Fitting a nanobody to a bacterial cupin protein

This site combines a proline-rich loop with beta strands bearing aromatic, aliphatic and polar side chains. A binder has to cover the nonpolar surfaces while finding partners for any polar groups it takes out of water. The target is a cupin type-1 domain-containing protein from Acidobacteriota, possibly just one domain of it.

Target sequence: MPCGEQASTPPPGATPGGITHDSQTEGYVIVSGSGTLITGGHIVNGTSSAADSAVTKELNGPSCSGLIAGNDVVKRAVKTGDIIIIPAGVPHGWTDITDHVDYLSLRPSDHVLQAGYVHPAISKR

Starting nanobody (VHH): QVQLVESGGGLVQAGGSLRLSCAASGSTSRIKSMGWYRQAPGKQRELVAVINSDGKTYYADSVEGRSTISSDNAKNTVYLQLSSLKPEDTAVYYCNAAVRLSAGHDPFADYWGQGTQVTVSS

The predicted pose of the binder on its target:
Amino acid sequence: MPCGEQASTPPPGATPGGITHDSQTEGYVIVSGSGTLITGGHIVNGTSSAADSAVTKELNGPSCSGLIAGNDVVKRAVKTGDIIIIPAGVPHGWTDITDHVDYLSLRPSDHVLQAGYVHPAISKR
Amino acid sequence: QVQLVESGGGLVQAGGSLRLSCAASGSTSRIKSMGWYRQAPGKQRELVAVINSDGKTYYADSVEGRSTISSDNAKNTVYLQLSSLKPEDTAVYYCNAAVRLSAGHDPFADYWGQGTQVTVSS
Repeated sequence: MPCGEQASTPPPGATPGGITHDSQTEGYVIVSGSGTLITGGHIVNGTSSAADSAVTKELNGPSCSGLIAGNDVVKRAVKTGDIIIIPAGVPHGWTDITDHVDYLSLRPSDHVLQAGYVHPAISKR
Repeated sequence: QVQLVESGGGLVQAGGSLRLSCAASGSTSRIKSMGWYRQAPGKQRELVAVINSDGKTYYADSVEGRSTISSDNAKNTVYLQLSSLKPEDTAVYYCNAAVRLSAGHDPFADYWGQGTQVTVSS
């Protein structure tokens, strides 16, 4: 399924490797390594995540991956200890990873406090 | 890690043609897209063409109608055929791959080749 802006001729400054999550805010906590995090803008010529995939159902929700473009794109070098909040709907991706980057992705949800909720990892007991 | 090796650059007369190749090695199963960017002296690197793993292609306005990006997925190699070359096309051409950071659905990272020089003389 196509998503984001569709353009036969994307802007020359568009960068590859972007993704948005429609309903999932993430908090990245950088635990080792370094790289440049790209955030902001909008997705151009995107492809939607598969609705029936485990990643969509359990981790990211509906997502769109494609080129990142726009005047409001931010590229920021990160290092251990940095915390970055990426709101739902904000494109993001990485560049300039010379060796590695390890991070935790915290995924707040208002659904975990509803009665009867059991996290999928616990339900497999 | 993905390594990208470009080839096919060189000196060509205006109006001529070149075919650039980029071979990917390493963790190639995680490649979402490959593409070509170029950087002329004193300018920012700019998109030329992109091909996604689903086969869809995209071109910058400056090369629309004069370029074709294609892939050989069995070889993890992409090609950029440039024709009707102009002196303005003189630049270092870089191969790019957007690669998933893990087997999951993480954001992607850009990997770049070392570049191949294309010089168009009049």

Every structure and outcome here is a computer prediction, and none is a laboratory measurement. Residues are numbered sequentially along each chain, without an antibody numbering scheme.

At the start, the binder's CDR3 loop lies along the target strand containing Trp94, while CDR2 and the framework meet the target's N-terminal loop. Each variant carries one new mutation and is compared with the working design, the best one found up to that point.

1. Does A109E, in CDR3, weaken predicted binding? Result: Yes, greatly. The binder's Ala109 rests against the target's Trp94, and with glutamate there the model cannot place the binder reliably. A long, charged side chain probably suits this spot poorly, needing both more room and more water than a methyl group. The starting sequence remains the working design.

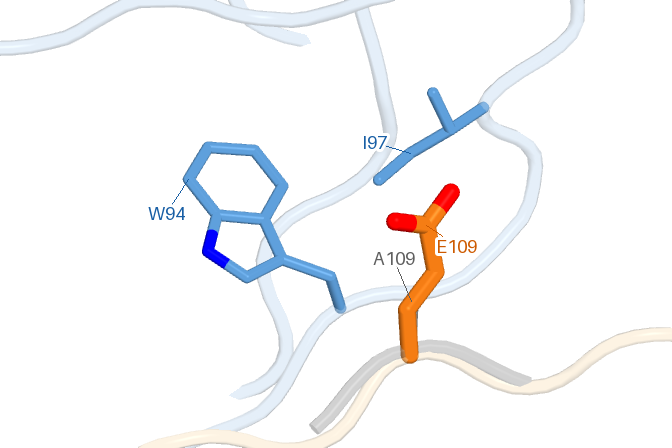
A109E on the earlier design's pose near target Trp94 and Ile97, with the old side chain gray, the new one orange and target residues blue. In every panel, a dashed line is a polar contact in that particular model; some don't hold up in repeat predictions, and the text doesn't count them.

2. Is the target expected to be bound less tightly after Y58H, in CDR2? Result: Yes, less tightly. The binder's Tyr58 lies against the target's Pro10 and Asn45, whereas the histidine variant has no dependable docking arrangement. Aromatic rings make good partners for proline, and the smaller, more polar imidazole may cover it less well. Tyrosine stays.

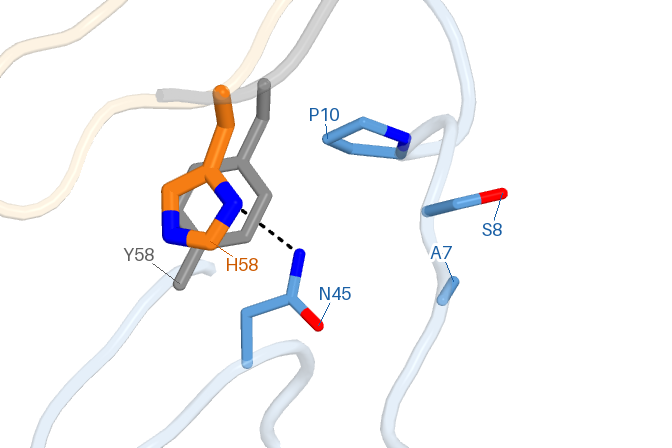
Y58H with target Ala7, Ser8, Pro10 and Asn45.

3. How is the predicted binding outcome of Y59P, in CDR2, best described? Result: Essentially unchanged binding. The binder's Tyr59 only grazes the target's Ser8, Thr9 and Pro10, and proline keeps just a faint contact with Ser8. Unlike its neighbour at 58, this ring seems to contribute little to the interface. With nothing gained, the mutation is not carried forward.

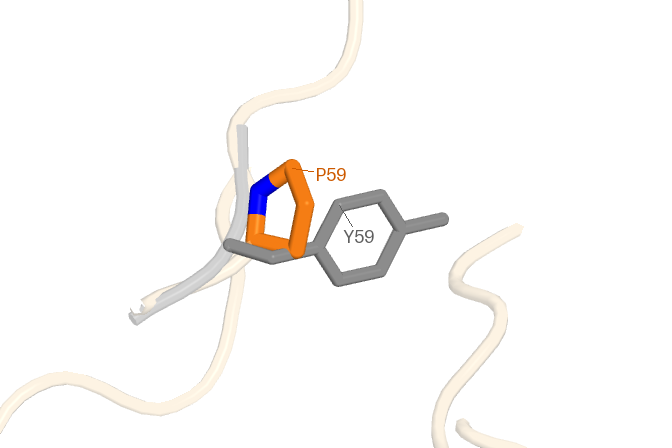
Y59P, with the old binder laid onto the new pose and no target residue close enough to draw.

4. Does A109Q weaken binding in the model? Result: Yes, severely. Where the binder's alanine sits against the target's Trp94, glutamine leaves the whole placement uncertain. Glutamine is about the size of glutamate but neutral, so charge alone cannot account for the first variant. Length or polarity is the likelier problem, and Ala109 is retained.

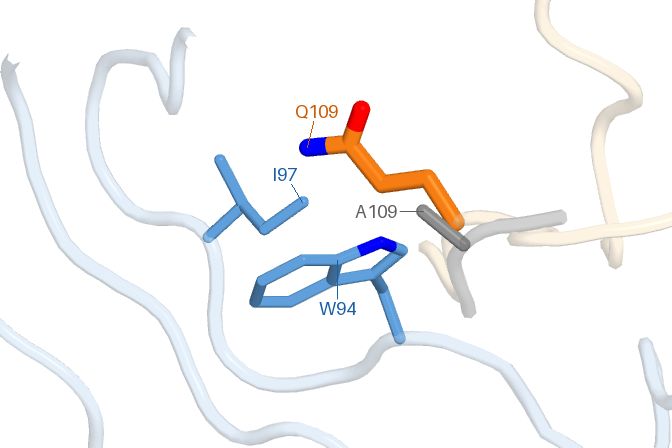
A109Q on the earlier design's pose, near target Trp94 and Ile97.

5. Will the target be bound less tightly, by prediction, after P107M in CDR3? Result: Yes, much less tightly. The binder's Pro107 leans on the target's His92, and no trustworthy complex emerges with methionine. Proline is compact and restrains the backbone, while methionine is long and flexible, so it may crowd the site or loosen the loop. The working design is unchanged.

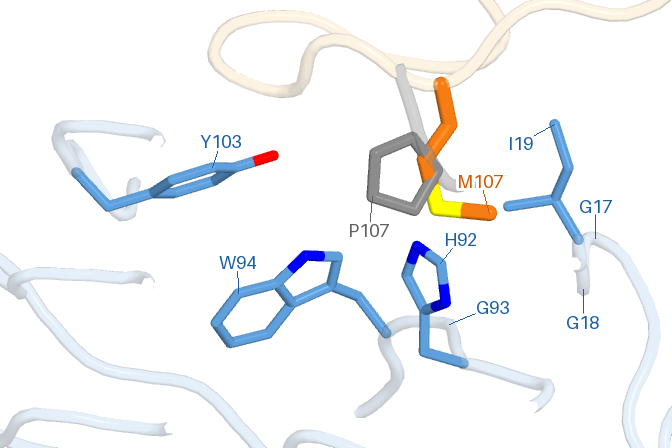
P107M with target residues including Ile19, His92, Trp94 and Tyr103.

6. What is the computed binding outcome of Y58W? Result: About the same binding. Tryptophan keeps the contact with the target's Pro10 but not the one with Asn45. Elsewhere, the binder's Gln44 meets target Pro12 and Gly13, and its Asp106 hydrogen-bonds to target His21. Against that, binder Asp61 and Asp110 stop pressing on target Thr9 and Thr95, respectively. Either large aromatic ring seems able to cover Pro10, and Tyr58 is kept.

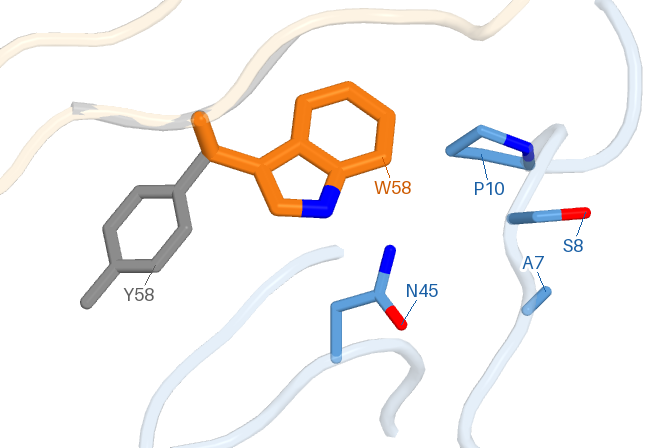
Y58W with target Ala7, Ser8, Pro10 and Asn45, the old binder laid onto the new pose.

7. Is Y58G predicted to weaken binding? Result: Yes, it is. Glycine removes the binder side chain that meets the target's Pro10 and Asn45, and the model loses confidence in how the chains fit together. Taken with histidine and tryptophan, this suggests that position 58 needs a broad aromatic face. The mutation is dropped.

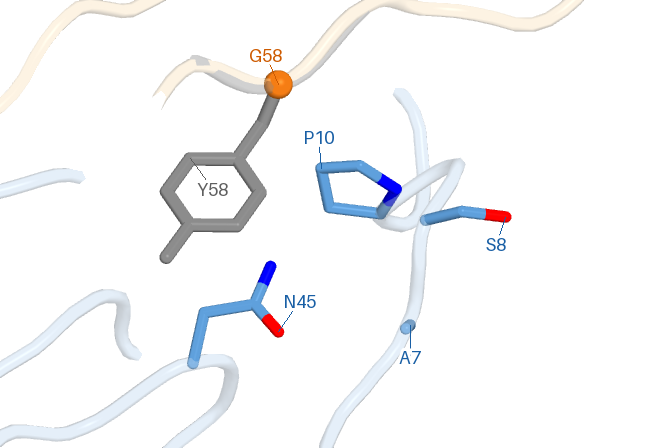
Y58G on the earlier design's pose, near target Ala7, Ser8, Pro10 and Asn45.

8. Should the target be bound less tightly after S102P, in CDR3, according to the model? Result: No, more tightly. Neither serine nor proline at this binder position touches the target consistently. Further along the loop, the binder's Asp106 gains hydrogen bonds to target His21 and Tyr28, though it also nears the like charge of Glu26. Binder Gln1 and Asp61 lose their hydrogen bonds to the target's Asp99 backbone and Thr9, respectively, and binder Leu101 leaves target Trp94. These exchanges do not clearly explain the gain, but proline may hold CDR3 in a useful shape. S102P joins the working design.

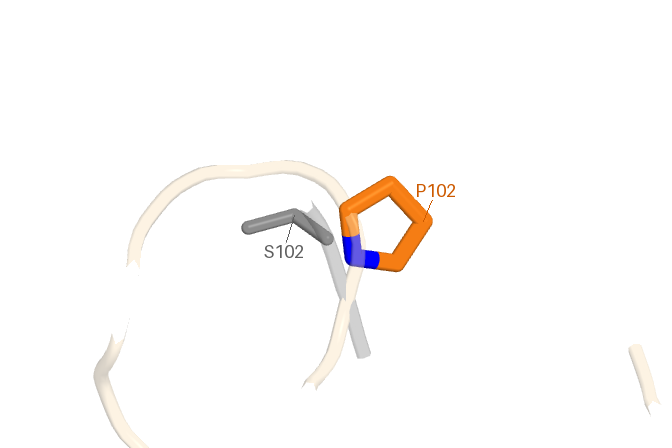
S102P, with no target residue close enough to draw.

9. How does predicted binding respond to V50A, in CDR2? Result: Greatly impaired binding. The binder's Val50 makes only glancing contact with the target's Leu67, yet with alanine the complex has no well-defined arrangement. So light a contact does not explain so large a loss. Valine may support the surrounding binder surface, and it stays in place.

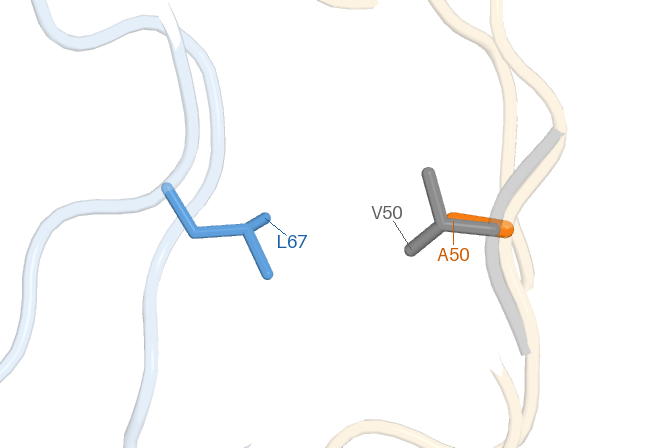
V50A on the earlier design's pose, near target Leu67.

10. Does D110E, in CDR3, weaken modelled binding? Result: Yes, sharply. The binder's Asp110 lies against the target's Pro16 and Thr95, and its backbone hydrogen-bonds to that of target Trp94. Glutamate adds only a methylene group, but the binder can no longer be positioned with confidence. The longer side chain may push its charge into largely nonpolar surroundings. The mutation is not adopted.

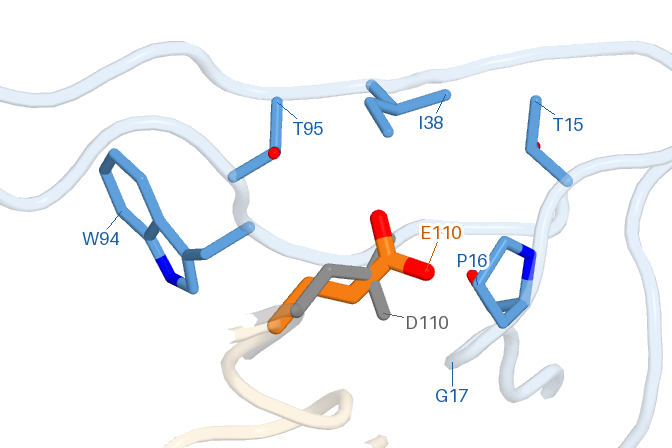
D110E on the earlier design's pose, near target residues including Pro16, Ile38, Trp94 and Thr95.

11. Is the target predicted to be bound less tightly after F108N, in CDR3? Result: Yes, far less tightly. In the working design, the binder's Phe108 covers the target's Gly17, Ile19 and Ser65. Asparagine keeps the Gly17 contact and the backbone hydrogen bond to target Trp94, but no longer reaches Ile19 or Ser65. The backbone pairing is apparently not enough without the surface that the ring buries. Phe108 remains.

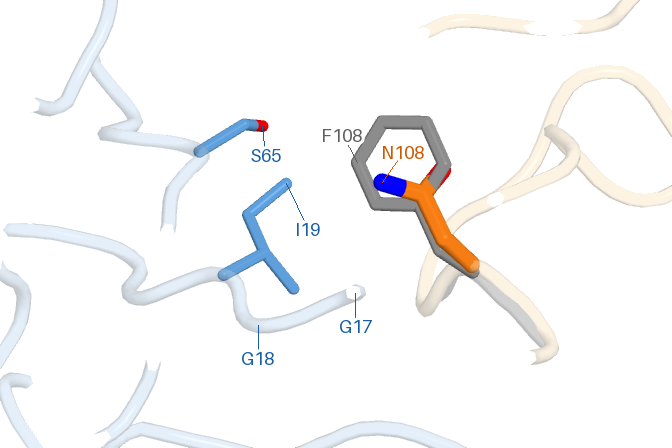
F108N with target Gly17, Gly18, Ile19 and Ser65.

12. How would the predicted effect of P107D be characterised? Result: Improved binding. The binder's Pro107 at this stage rests on the target's His92 and Trp94. Aspartate still touches Trp94 and forms hydrogen bonds with target Tyr28, His92, Trp94 and Tyr103. These polar aromatic residues can satisfy a short carboxylate, which probably outweighs its closeness to the negative Glu26 of the target. Elsewhere, binder Gln44 meets target Pro12 and Gly13 as binder Glu46 and Leu47 let go of Pro12, and binder Gln1 regains its bond to target Asp99. The working design becomes S102P+P107D.

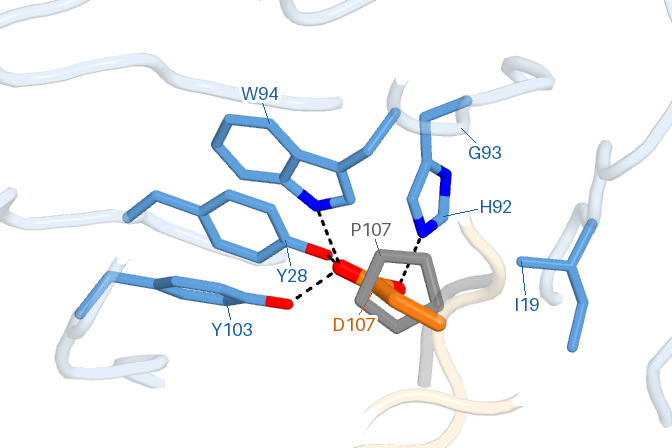
P107D with target residues including Tyr28, His92, Trp94 and Tyr103.

13. Is A109F expected to weaken binding? Result: Yes, drastically. A phenyl ring might seem a natural partner for the target's Trp94, but replacing the binder's alanine with it yields no reliable complex. A nonpolar residue now fares as badly as the polar ones, which points to limited space as the shared cause. Alanine is kept.

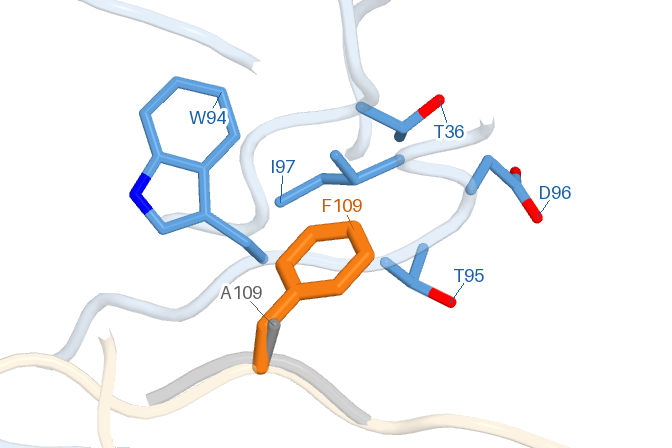
A109F on the earlier design's pose, near target residues including Trp94, Thr95 and Ile97.

14. Will the modelled hold on the target be looser after D107Y? Result: Yes, much looser. Tyrosine removes the binder carboxylate that bonds to target Tyr28, His92, Trp94 and Tyr103, and the docking becomes uncertain. Escaping the repulsion from target Glu26 does not compensate. Since methionine also does badly and compact proline is tolerated, the pocket probably excludes large side chains. Asp107 stays.

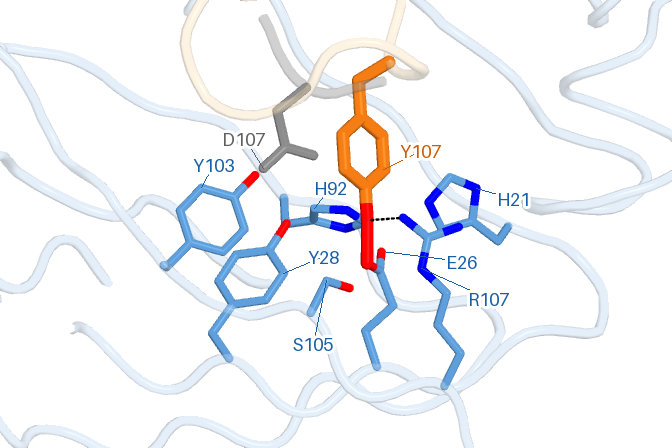
D107Y with target residues including Glu26, Tyr28, His92 and Tyr103.

15. What binding outcome is predicted for A109V? Result: Impaired binding. Valine keeps the contact with the target's Trp94 and adds one with Ile97. The framework contacts also shift: binder Glu46 and Leu47 engage the target loop around Pro10 and Pro12, while binder Gln44 and Gln1 lose their partners. The penalty is milder than for the larger residues at 109, consistent with a tight space where even a branched side chain nudges the binder aside. The working design keeps Ala109.

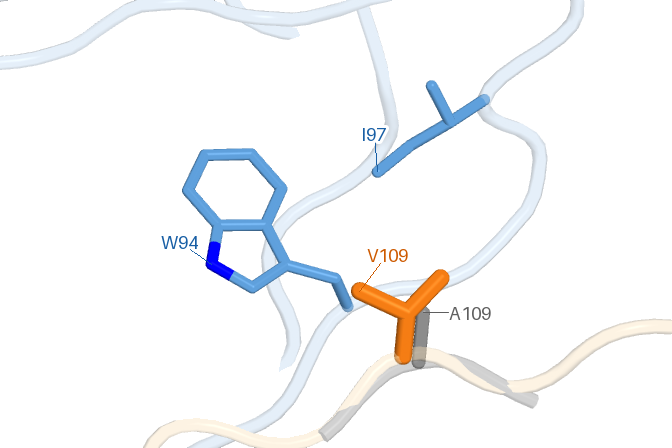
A109V with target Trp94 and Ile97.

16. Does D110F weaken computed binding? Result: No, it strengthens it greatly. The binder's Asp110 now touches the target's Pro16 and pairs with the backbone of Trp94. Phenylalanine preserves both, spreads across target Thr15, Ile38 and Thr95, and adds a hydrogen bond from its backbone to Thr95. This patch seems to have room for a ring and to prefer nonpolar surface to charge, which also fits the glutamate result. In the framework, binder Tyr37 bonds to the backbone of target Ala14, and binder Glu46 and Leu47 return to Pro12, while binder Gln44 and Arg45 release the target loop. The working design becomes S102P+P107D+D110F.

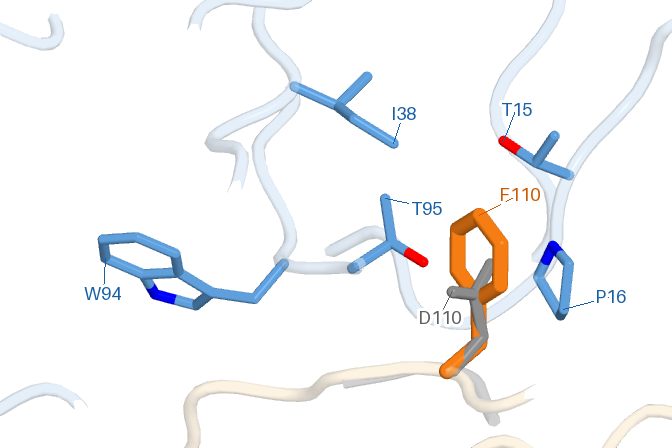
D110F with target Thr15, Pro16, Ile38, Trp94 and Thr95.

17. Is the target expected to be held less tightly after Y111S, in CDR3? Result: No, about equally tightly. The binder's Tyr111 merely brushes the target's Ile97, and serine makes no lasting contact. Binder Asp107 recovers a hydrogen bond to target His92 and contact with Trp94, but again sits near Glu26. The ring at 111 appears dispensable, though removing it brings no benefit, so tyrosine stays.

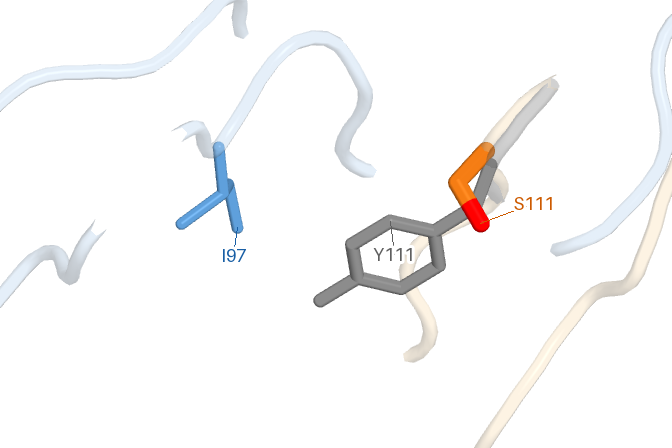
Y111S with target Ile97.

18. How does S33D, in CDR1, affect predicted binding? Result: Impaired binding. The binder's Ser33 lightly touches the target's Pro16, and aspartate has no stable contact. Binder Ala98 loses Pro16 as well, and binder His105 trades its hydrogen bond with target Arg107 for one with the backbone of Tyr103. New contacts of binder Leu47 with target Pro10 and binder Leu101 with target Ile97 do not make up the difference. An unpartnered charge near Pro16 may be the cause, and Ser33 is retained.

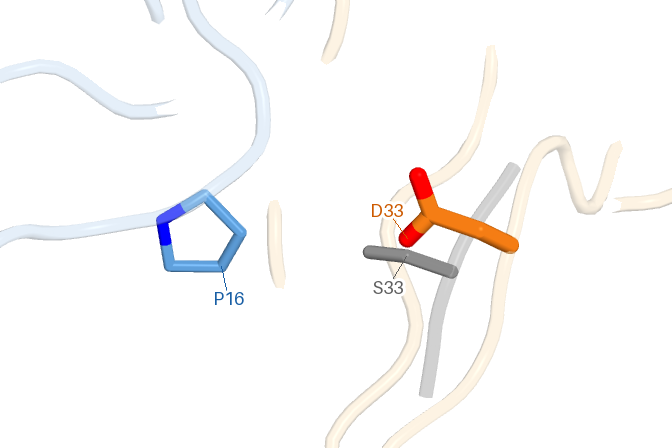
S33D with target Pro16.

The best design overall is S102P+P107D+D110F. It is predicted to bind far better than the starting nanobody, and its interface is modelled with confidence.

Final sequence: QVQLVESGGGLVQAGGSLRLSCAASGSTSRIKSMGWYRQAPGKQRELVAVINSDGKTYYADSVEGRSTISSDNAKNTVYLQLSSLKPEDTAVYYCNAAVRLPAGHDDFAFYWGQGTQVTVSS

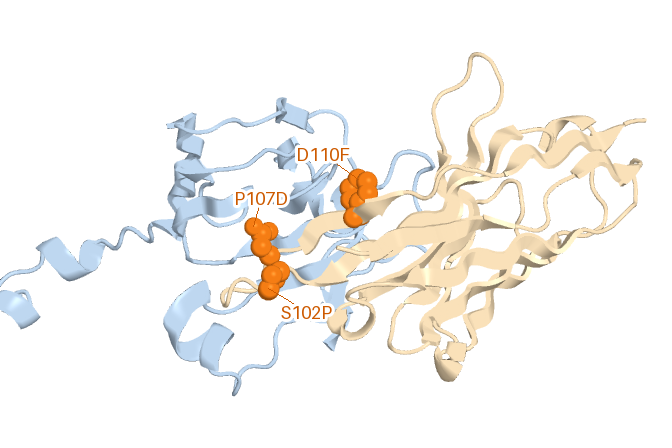
The whole final complex, with the target pale blue, the binder pale orange and the side chains that differ from the start as orange spheres.

What does this target want from a binder? The predictions favor an interface centred on binder positions 107 to 110, with the backbones of 108 and 110 hydrogen-bonded to the target's Trp94. Position 107 does best with a short aspartate that bonds to target Tyr28, Trp94 and Tyr103. Position 108 wants its phenylalanine over target Gly17, Ile19 and Ser65, and 109 wants a side chain as small as alanine beside Trp94. Position 110 gains most from a phenylalanine across target Thr15, Pro16, Ile38 and Thr95.

Around that core, the predictions favor proline at binder position 102, valine at 50 and a large aromatic ring at 58 against the target's Pro10, while 59 and 111 tolerate the substitutions tried. They argue against bulk at 107 or 109, smaller side chains at 50, 58 or 108, and acidic residues near the target's Pro16, at binder positions 33 and 110.